# Designing a minibinder for a carrier domain-containing protein

The target is a carrier domain-containing protein from Eubacteriales, or possibly one domain of it.

Target sequence: MNTFVLDFIEKNNLVKINSIDESLFLKGKIQQSFFMYLIIEIEDKYGISFEDEELVIENFDTIQLIESMVICKLEKS

Starting binder sequence: MSEVESLVEEIIDALSKLQNSEEFRKLPPSTQRRILESIIEEYMEEGGPSPEDRQYILKEMIKYLREARKQ

Co-folded model of the target and the binder:
């Protein structure tokens, strides 16, 4: 489990995430505009850059999905 | 130019003018983010862009923010 992403989301949205499978954006827990800042922060933290085709909010809607996207980009390096 | 592309240009223009404001720059970074998010959310209100157009707007805003962080 990657605590950086969890902490960033909880701190900046003042929410508690109860499960790595909990929907973040699509069910309205977090405003969809935050997706933009999440991507920027992840790219800075890990030194990666997501392709346009990967920048679909559904790909990042849970902690588990976010971690999968990051791992995938890191393995392609 | 399509309607969504014109909307993105309008959003970027509004954000750019605000971010160049001395009054805005004096605000705490977290306050600045919340204000910019509020502006973007207003343009994406229900009855506005389709879900597909919303994805396009978010993606274009990411590109805008990437350029801004280079400073």
């Amino acid at each position: 489990m990657n605590t950086f992403v969890l902490d960033f989301i909880e701190k900046n949205n003042l929410v508690k995430i109860n499960s790595i499978d909990e929907s973040l954006f699509l069910k309205g827990k977090i405003q969809q505009s935050f997706f933009m800042y999440l991507i920027i922060e992840i790219e800075d933290k890990y030194g990666i850059s997501f392709e346009d085709e990967e920048l679909v909010i559904e790909n990042f809607d849970t902690i588990q999905l976010i971690e999968s996207m990051v791992i995938c980009k890191l393995e392609k390096s | 130019m399509s309607e969504v592309e014109s909307l993105v240009e309008e959003i970027i223009d509004a954000l750019s003018k605000l971010q160049n404001s001395e009054e805005f720059r004096k605000l705490p970074p977290s306050t600045q983010r919340r204000i910019l998010e509020s502006i973007i959310e207003e343009y994406m209100e229900e009855g506005g862009p389709s879900p597909e157009d919303r994805q396009y707007i978010l993606k274009e805003m990411i590109k805008y923010l990437r350029e801004a962080r280079k400073q």

All structures and effects on binding described here come from computation rather than experiment.

## Helix 4 along the target surface

Binder R69 forms salt bridges with target E43 and D44, rests on target I40 and hydrogen-bonds to its backbone. What does R69N do?

Result: By the model, binding is about as likely as for the starting design, which is kept. N69 only grazes target I40, so these salt bridges appear dispensable.

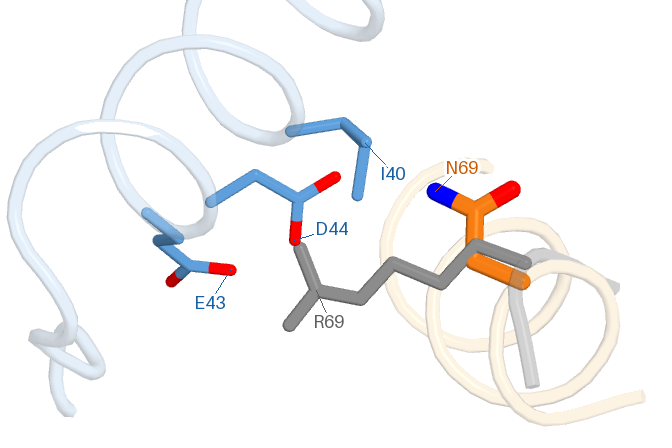
R69N near target I40, E43 and D44, with the old side chain gray, the new one orange and target residues blue. Here and below, any dashes link polar atoms that lie close in one sampled model; a bond that most other predictions lack is treated as absent in the text.

Binder K59 lies against target D52 and L55. Does K59R, which keeps the positive charge, make a difference?

Result: The predicted chance of binding hardly moves, and K59 stays. Arginine keeps both contacts and adds a hydrogen bond to the target L55 backbone, to no evident benefit.

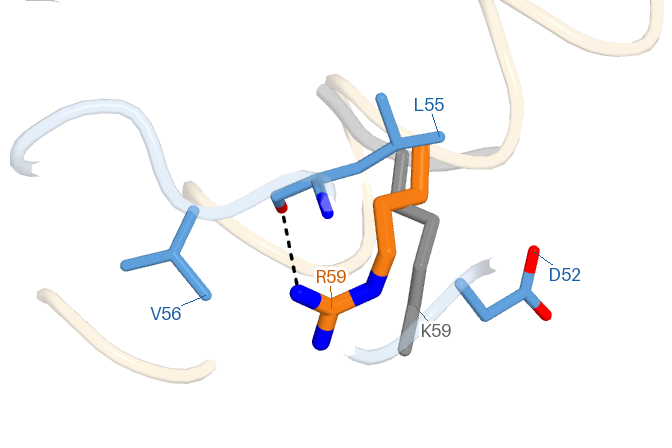
K59R beside target D52, L55 and V56.

Binder L58 sits among target Q32, F35 and M36. What follows when L58I moves the side chain's branch closer to the backbone?

Result: The design is about as likely to bind, by the model, so L58 remains. I58 touches only target F35, and binder Q55 loses several contacts. A new hydrogen bond from binder E37 to the target F34 backbone may partly compensate.

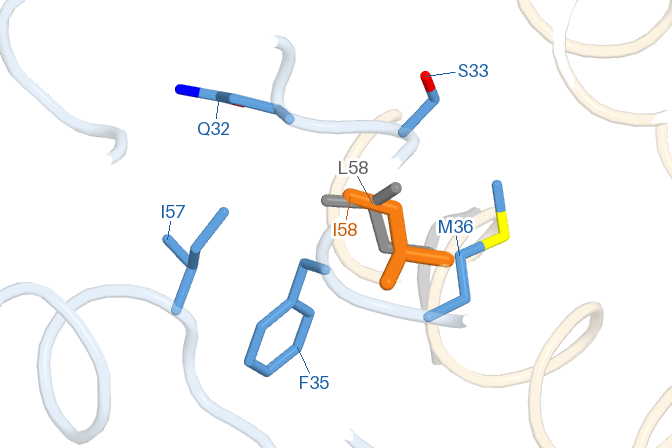
L58I with target Q32, S33, F35, M36 and I57.

## Helix 3 around target S33

Binder E41 touches target Q31 and hydrogen-bonds to the Q32 and S33 backbone and the S33 side chain. Binder K63 forms a salt bridge with target D52. How do E41Y and K63R fare together?

Result: The model makes this design less likely to bind, and neither mutation is kept. R63 preserves the salt bridge, while Y41 retains only the contact with target Q31. The lost hydrogen bonds are the likelier cause, though neither mutation is tried alone.

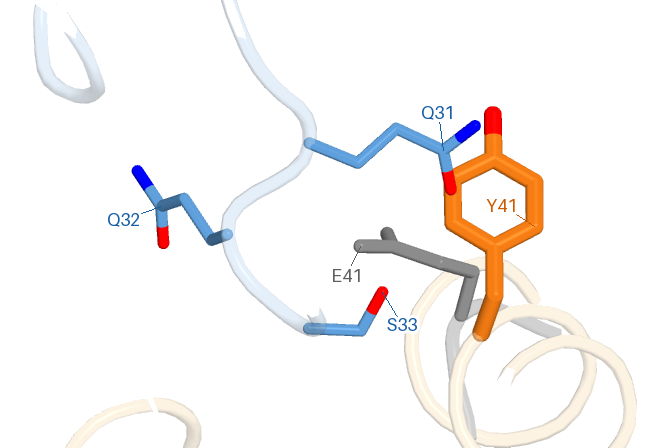
E41Y beside target Q31, Q32 and S33.

Binder I40 leans on target M36. What happens when I40V shortens it by one carbon?

Result: The design is more likely to bind, by the model, and becomes the best design so far. V40 touches both target S33 and M36, perhaps because a smaller hydrophobic side chain lets the helix settle more snugly.

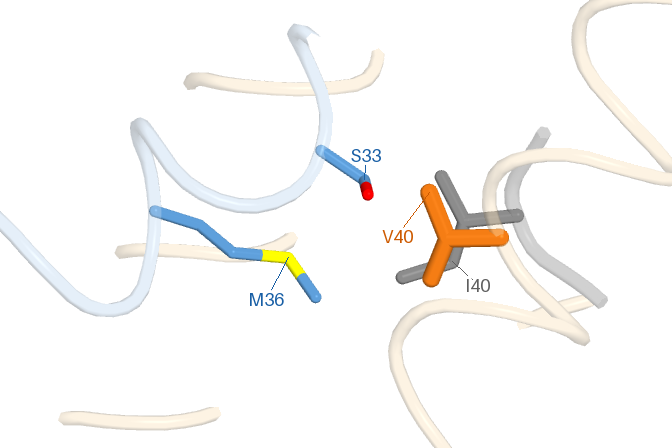
I40V with target S33 and M36.

## The target's acidic patch and the surface around Y37

Binder R66 touches target I40, pairs with E43 and hydrogen-bonds to the F50 backbone. Binder R69 pairs with target E43 and D44. What is the effect of R66L with R69Y?

Result: Binding becomes far less likely in the model, and both arginines stay. The binder cannot be placed reliably, so its new contacts are unknown. Since R69N is tolerated, losing R66 is a plausible cause, but the bulky tyrosine or the removal of both charges could also matter.

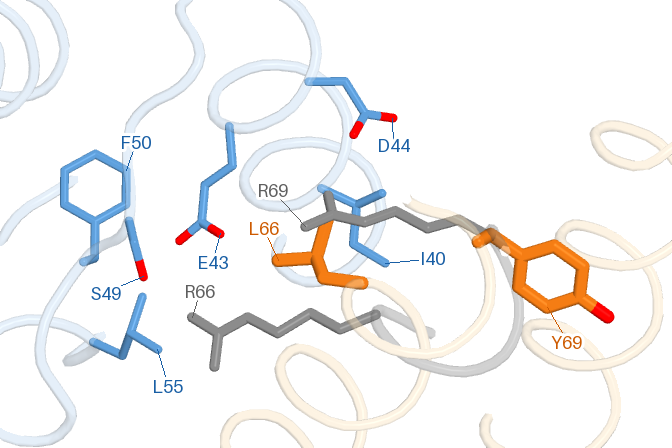
R66L and R69Y with target I40, E43, D44, S49, F50 and L55.

Binder R33 hydrogen-bonds to target N12 and lies on Y37, while binder K63 pairs with target D52. What comes of R33K with K63P?

Result: This design is far less likely to bind, by the model, and is dropped. K33 instead touches target I40 and pairs with target E41, and P63 makes no lasting contact. Proline lacks the backbone NH that a helix needs and may distort helix 4, although R33K could contribute.

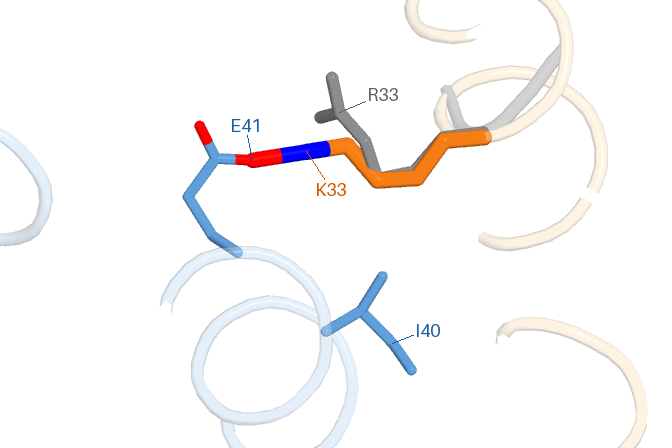
R33K near target I40 and E41, with the old binder laid onto the new pose.

Binder L36 touches target Y37, and binder E41 touches target Q31 and hydrogen-bonds to the backbone and side chain of S33. How does a design with L36M and E41D compare?

Result: Its modelled chance of binding is about the same, and neither mutation is carried forward. M36 on the binder still meets target Y37. The shorter D41 keeps only the bond to the target S33 side chain, which seems sufficient here.

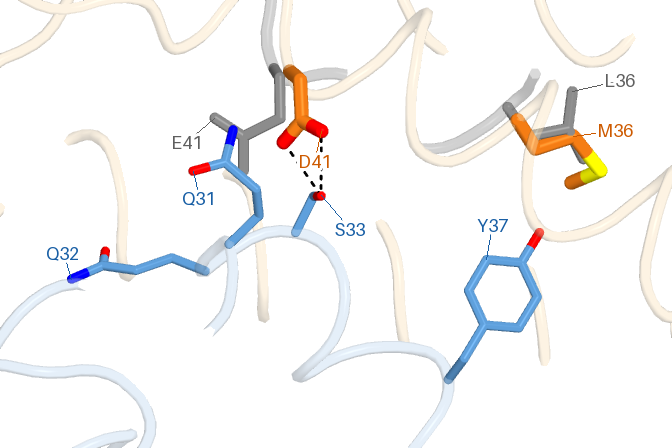
E41D and L36M with target Q31, Q32, S33 and Y37.

Binder E37 rests against the rings of target F34 and Y37, and binder K63 still pairs with target D52. What do E37M and K63N do?

Result: By the model, they make binding more likely, giving a new best design so far. M37 contacts target S33, F34 and Y37, while N63 scarcely reaches target D52. Methionine probably suits the aromatic surface better than a carboxylate does, though its share of the gain is not isolated.

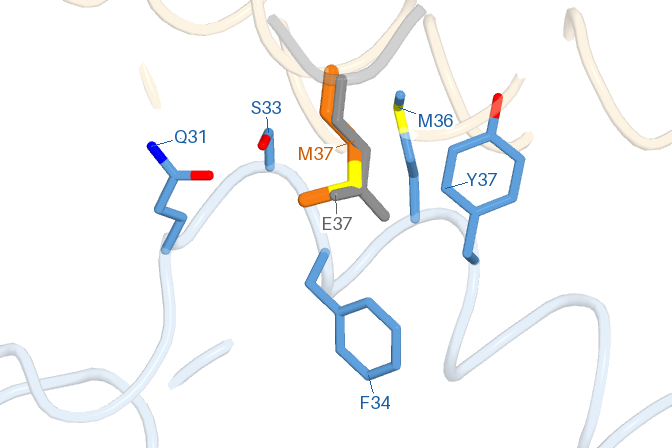
E37M among target Q31, S33, F34, M36 and Y37.

Binder R33 contacts target N12 and Y37, and binder E41 contacts target Q31 and S33. What if R33M and E41Q remove both charges?

Result: The design is more likely to bind, by the model, and both mutations join the best design so far. M33 stays on target Y37 without bonding to N12, and Q41 preserves the glutamate's contacts. Binder M37 gains a contact with target M36 and a backbone hydrogen bond to target S33. Neutral side chains may be cheaper to bury here, but either mutation could be responsible.

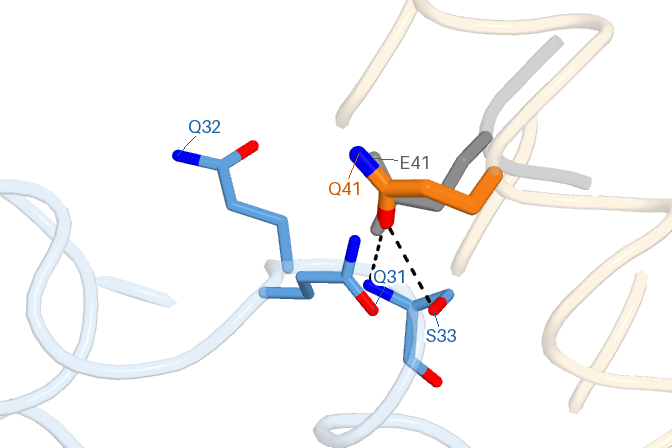
E41Q beside target Q31, Q32 and S33.

## Around target M36 and Q32, and out to helix 1

Binder L36 now only brushes target M36, while binder M61 presses against it. How does the design respond to L36Y with M61G?

Result: It is far less likely to bind in the model, and both mutations are discarded. Y36 meets target M36, G61 hardly does, and binder M44 loses its contacts with target Q32 and S33. Adding bulk to one helix while removing it from the other may shift how the pair sits.

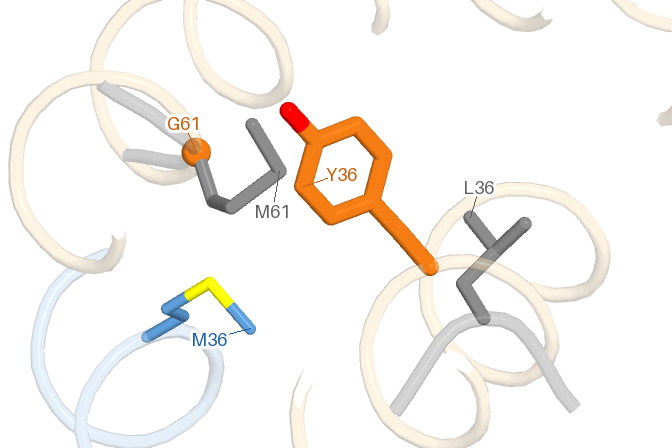
L36Y and M61G around target M36.

Binder E9, in helix 1, has no consistent contact with the target. Does E9Q matter?

Result: The predicted likelihood of binding is essentially unchanged, and E9 is retained. Q9 makes no lasting contact either, which probably explains why.

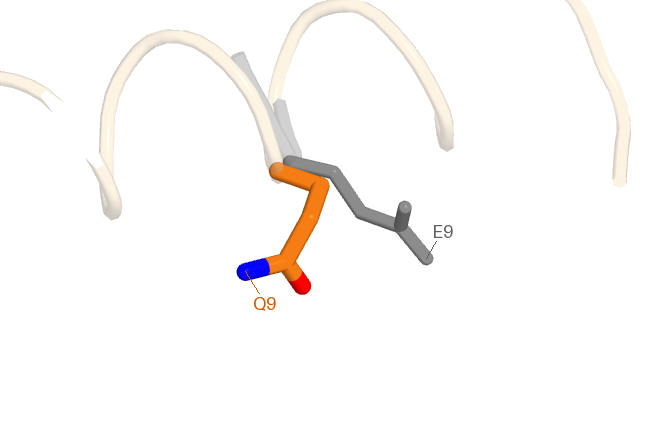
E9Q, with no target residue close enough to be drawn.

Binder Q41 touches target Q31 and hydrogen-bonds to S33, while binder L58 lies against target Q32 and F35. What do Q41S and L58R bring?

Result: The model finds binding far less likely, so Q41 and L58 stay. S41 keeps only a hydrogen bond to target S33. R58 bonds to target Q32 and lies among F35, M36 and I57, while binder M37 and M44 lose contacts. Burying a charge among hydrophobic residues is probably costly, and the short serine may add to the loss.

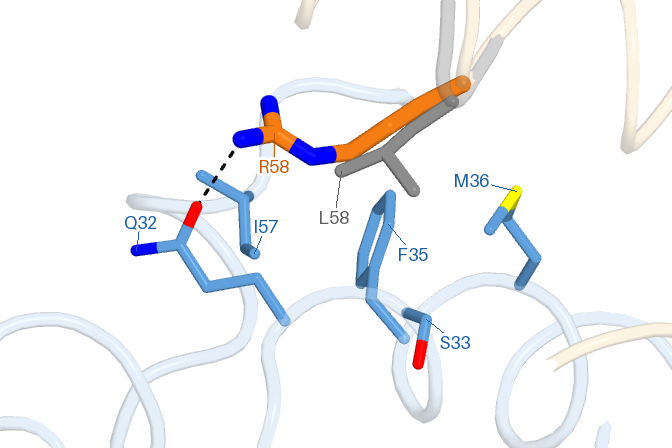
L58R with target Q32, S33, F35, M36 and I57.

Binder M44 covers target Q32 and S33, and binder M61 meets target M36. What happens with M44K and M61H?

Result: The design is far less likely to bind, by the model, and is set aside. No dependable binding arrangement emerges, so contacts cannot explain the loss. Charged or polar replacements may fit poorly where the two methionines lie against the target.

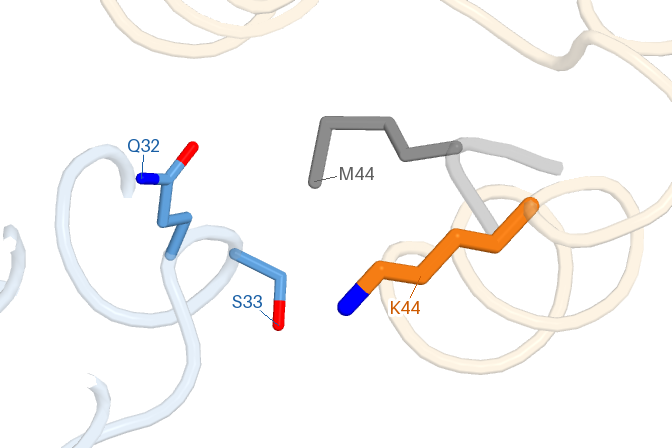
M44K near target Q32 and S33, with the variant laid onto the earlier design's pose.

## Helix 4 and the target's L55 to E58 stretch

Binder Q55 touches target V56 and hydrogen-bonds to the backbone of target L55 and I57. Binder V8, in helix 1, has no regular target partner. How do V8A and Q55D fare?

Result: Binding is less likely in the model, and the pair is not adopted. D55 loses the glutamine's contacts and sits near the like charge of target E58. Repulsion may contribute, as may altered packing within the binder from V8A.

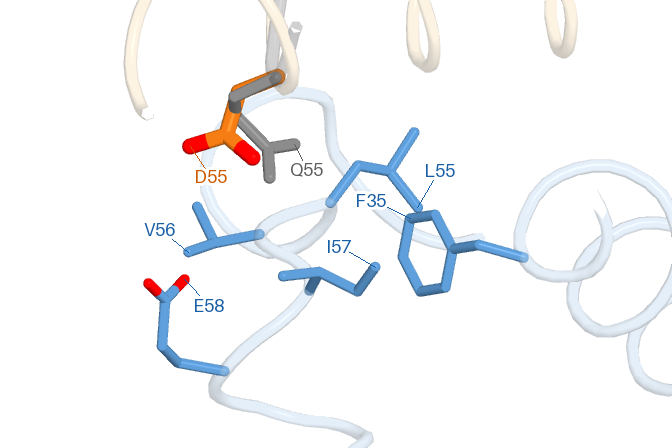
Q55D with target F35, L55, V56, I57 and E58.

Binder M61 rests on target M36, whereas binder Y64 has no stable target contact. What does M61G do alongside Y64F?

Result: By the model, this design is about as likely to bind as the best design so far, which stands. G61 only skims target M36 and F64 stays uninvolved, but binder L58 now reaches target M36. The loss with L36Y and M61G therefore probably reflects the tyrosine or that particular combination.

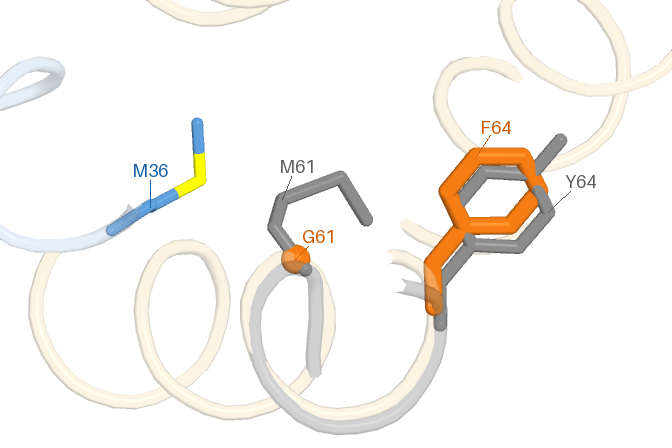
M61G and Y64F with target M36.

Binder E60 lies in helix 4 without a persistent target contact. What follows from reversing its charge with E60K?

Result: Binding is about equally likely in the model, and E60 remains. Binder Q55 trades one hydrogen bond for another, but K60 finds no target partner, so its charge seems to matter little.

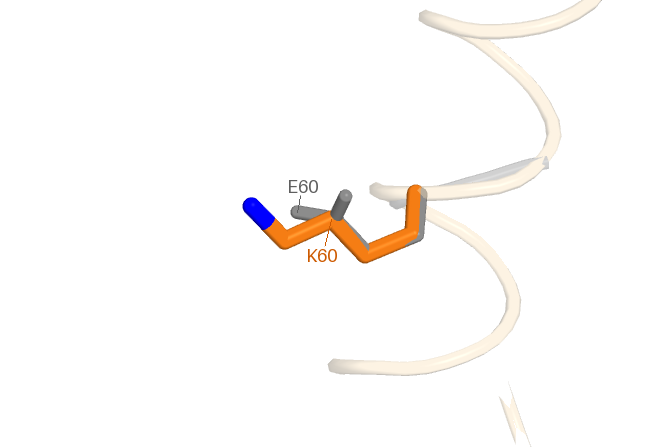
E60K, with no target residue near enough to be shown.

Binder P51 has no lasting target contact, and binder Q55 touches target V56 and bonds to the backbone on either side of it. What is the effect of P51Q with Q55D?

Result: The design is more likely to bind, by the model, and both mutations are kept. Q51 rests on target L26 and hydrogen-bonds to Q32, while D55 touches target V56 and bonds to the I57 backbone. Binder L58 also reaches target I57, and binder N63 bonds to target D52. Because Q55D fares worse when paired with V8A, the gain may come from Q51, though neither mutation is tried alone.

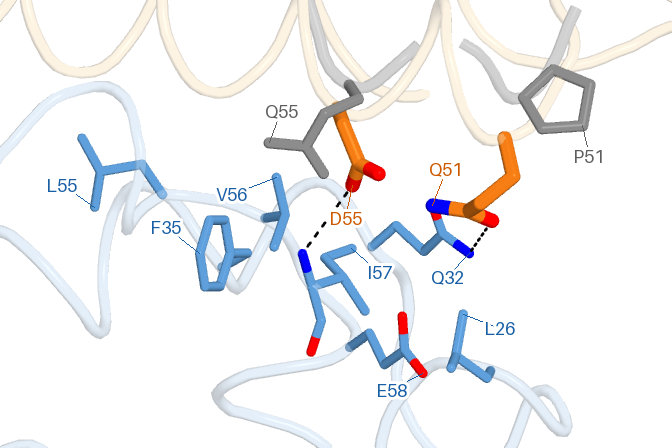
Q55D and P51Q with target L26, Q32, F35, L55, V56, I57 and E58.

## The whole interface

The best design overall carries R33M, E37M, I40V, E41Q, P51Q, Q55D and K63N. By the model, it is far more likely to bind than the starting design, and its interface is predicted with confidence.

Its sequence: MSEVESLVEEIIDALSKLQNSEEFRKLPPSTQMRILMSIVQEYMEEGGPSQEDRDYILKEMINYLREARKQ

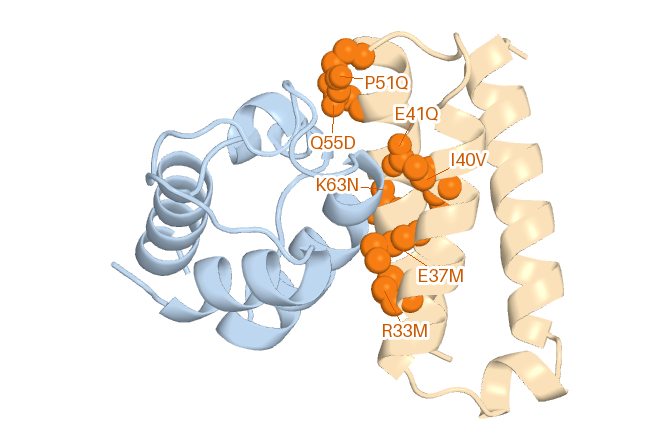
The final complex, with the target pale blue, the binder pale orange and side chains that differ from the start as orange spheres.

The predictions favor a hydrophobic binder face over target F34, F35, M36, Y37, I39 and I40. Helix 3 supplies M33, M37 and the compact V40, the only mutation to help by itself, and helix 4 supplies L58, M61, I62 and L65. The last two are never varied, so their role is inferred from contacts alone.

Around that face, the predictions favor hydrogen-bonding side chains: binder Q41 at target Q31 to S33, with binder M44 packed alongside, binder Q51 at target Q32, and binder D55 at the target I57 backbone. Binder R66, opposite target E43, looks worth keeping, whereas the salt bridges from binder positions 63 and 69 appear optional.

The predictions disfavor designs with tyrosine at binder position 36 or 41, a positive charge at 44 or 58, proline at 63, or both R66 and R69 replaced. Each warning comes from a design with two mutations, so the blame on any single one remains an inference.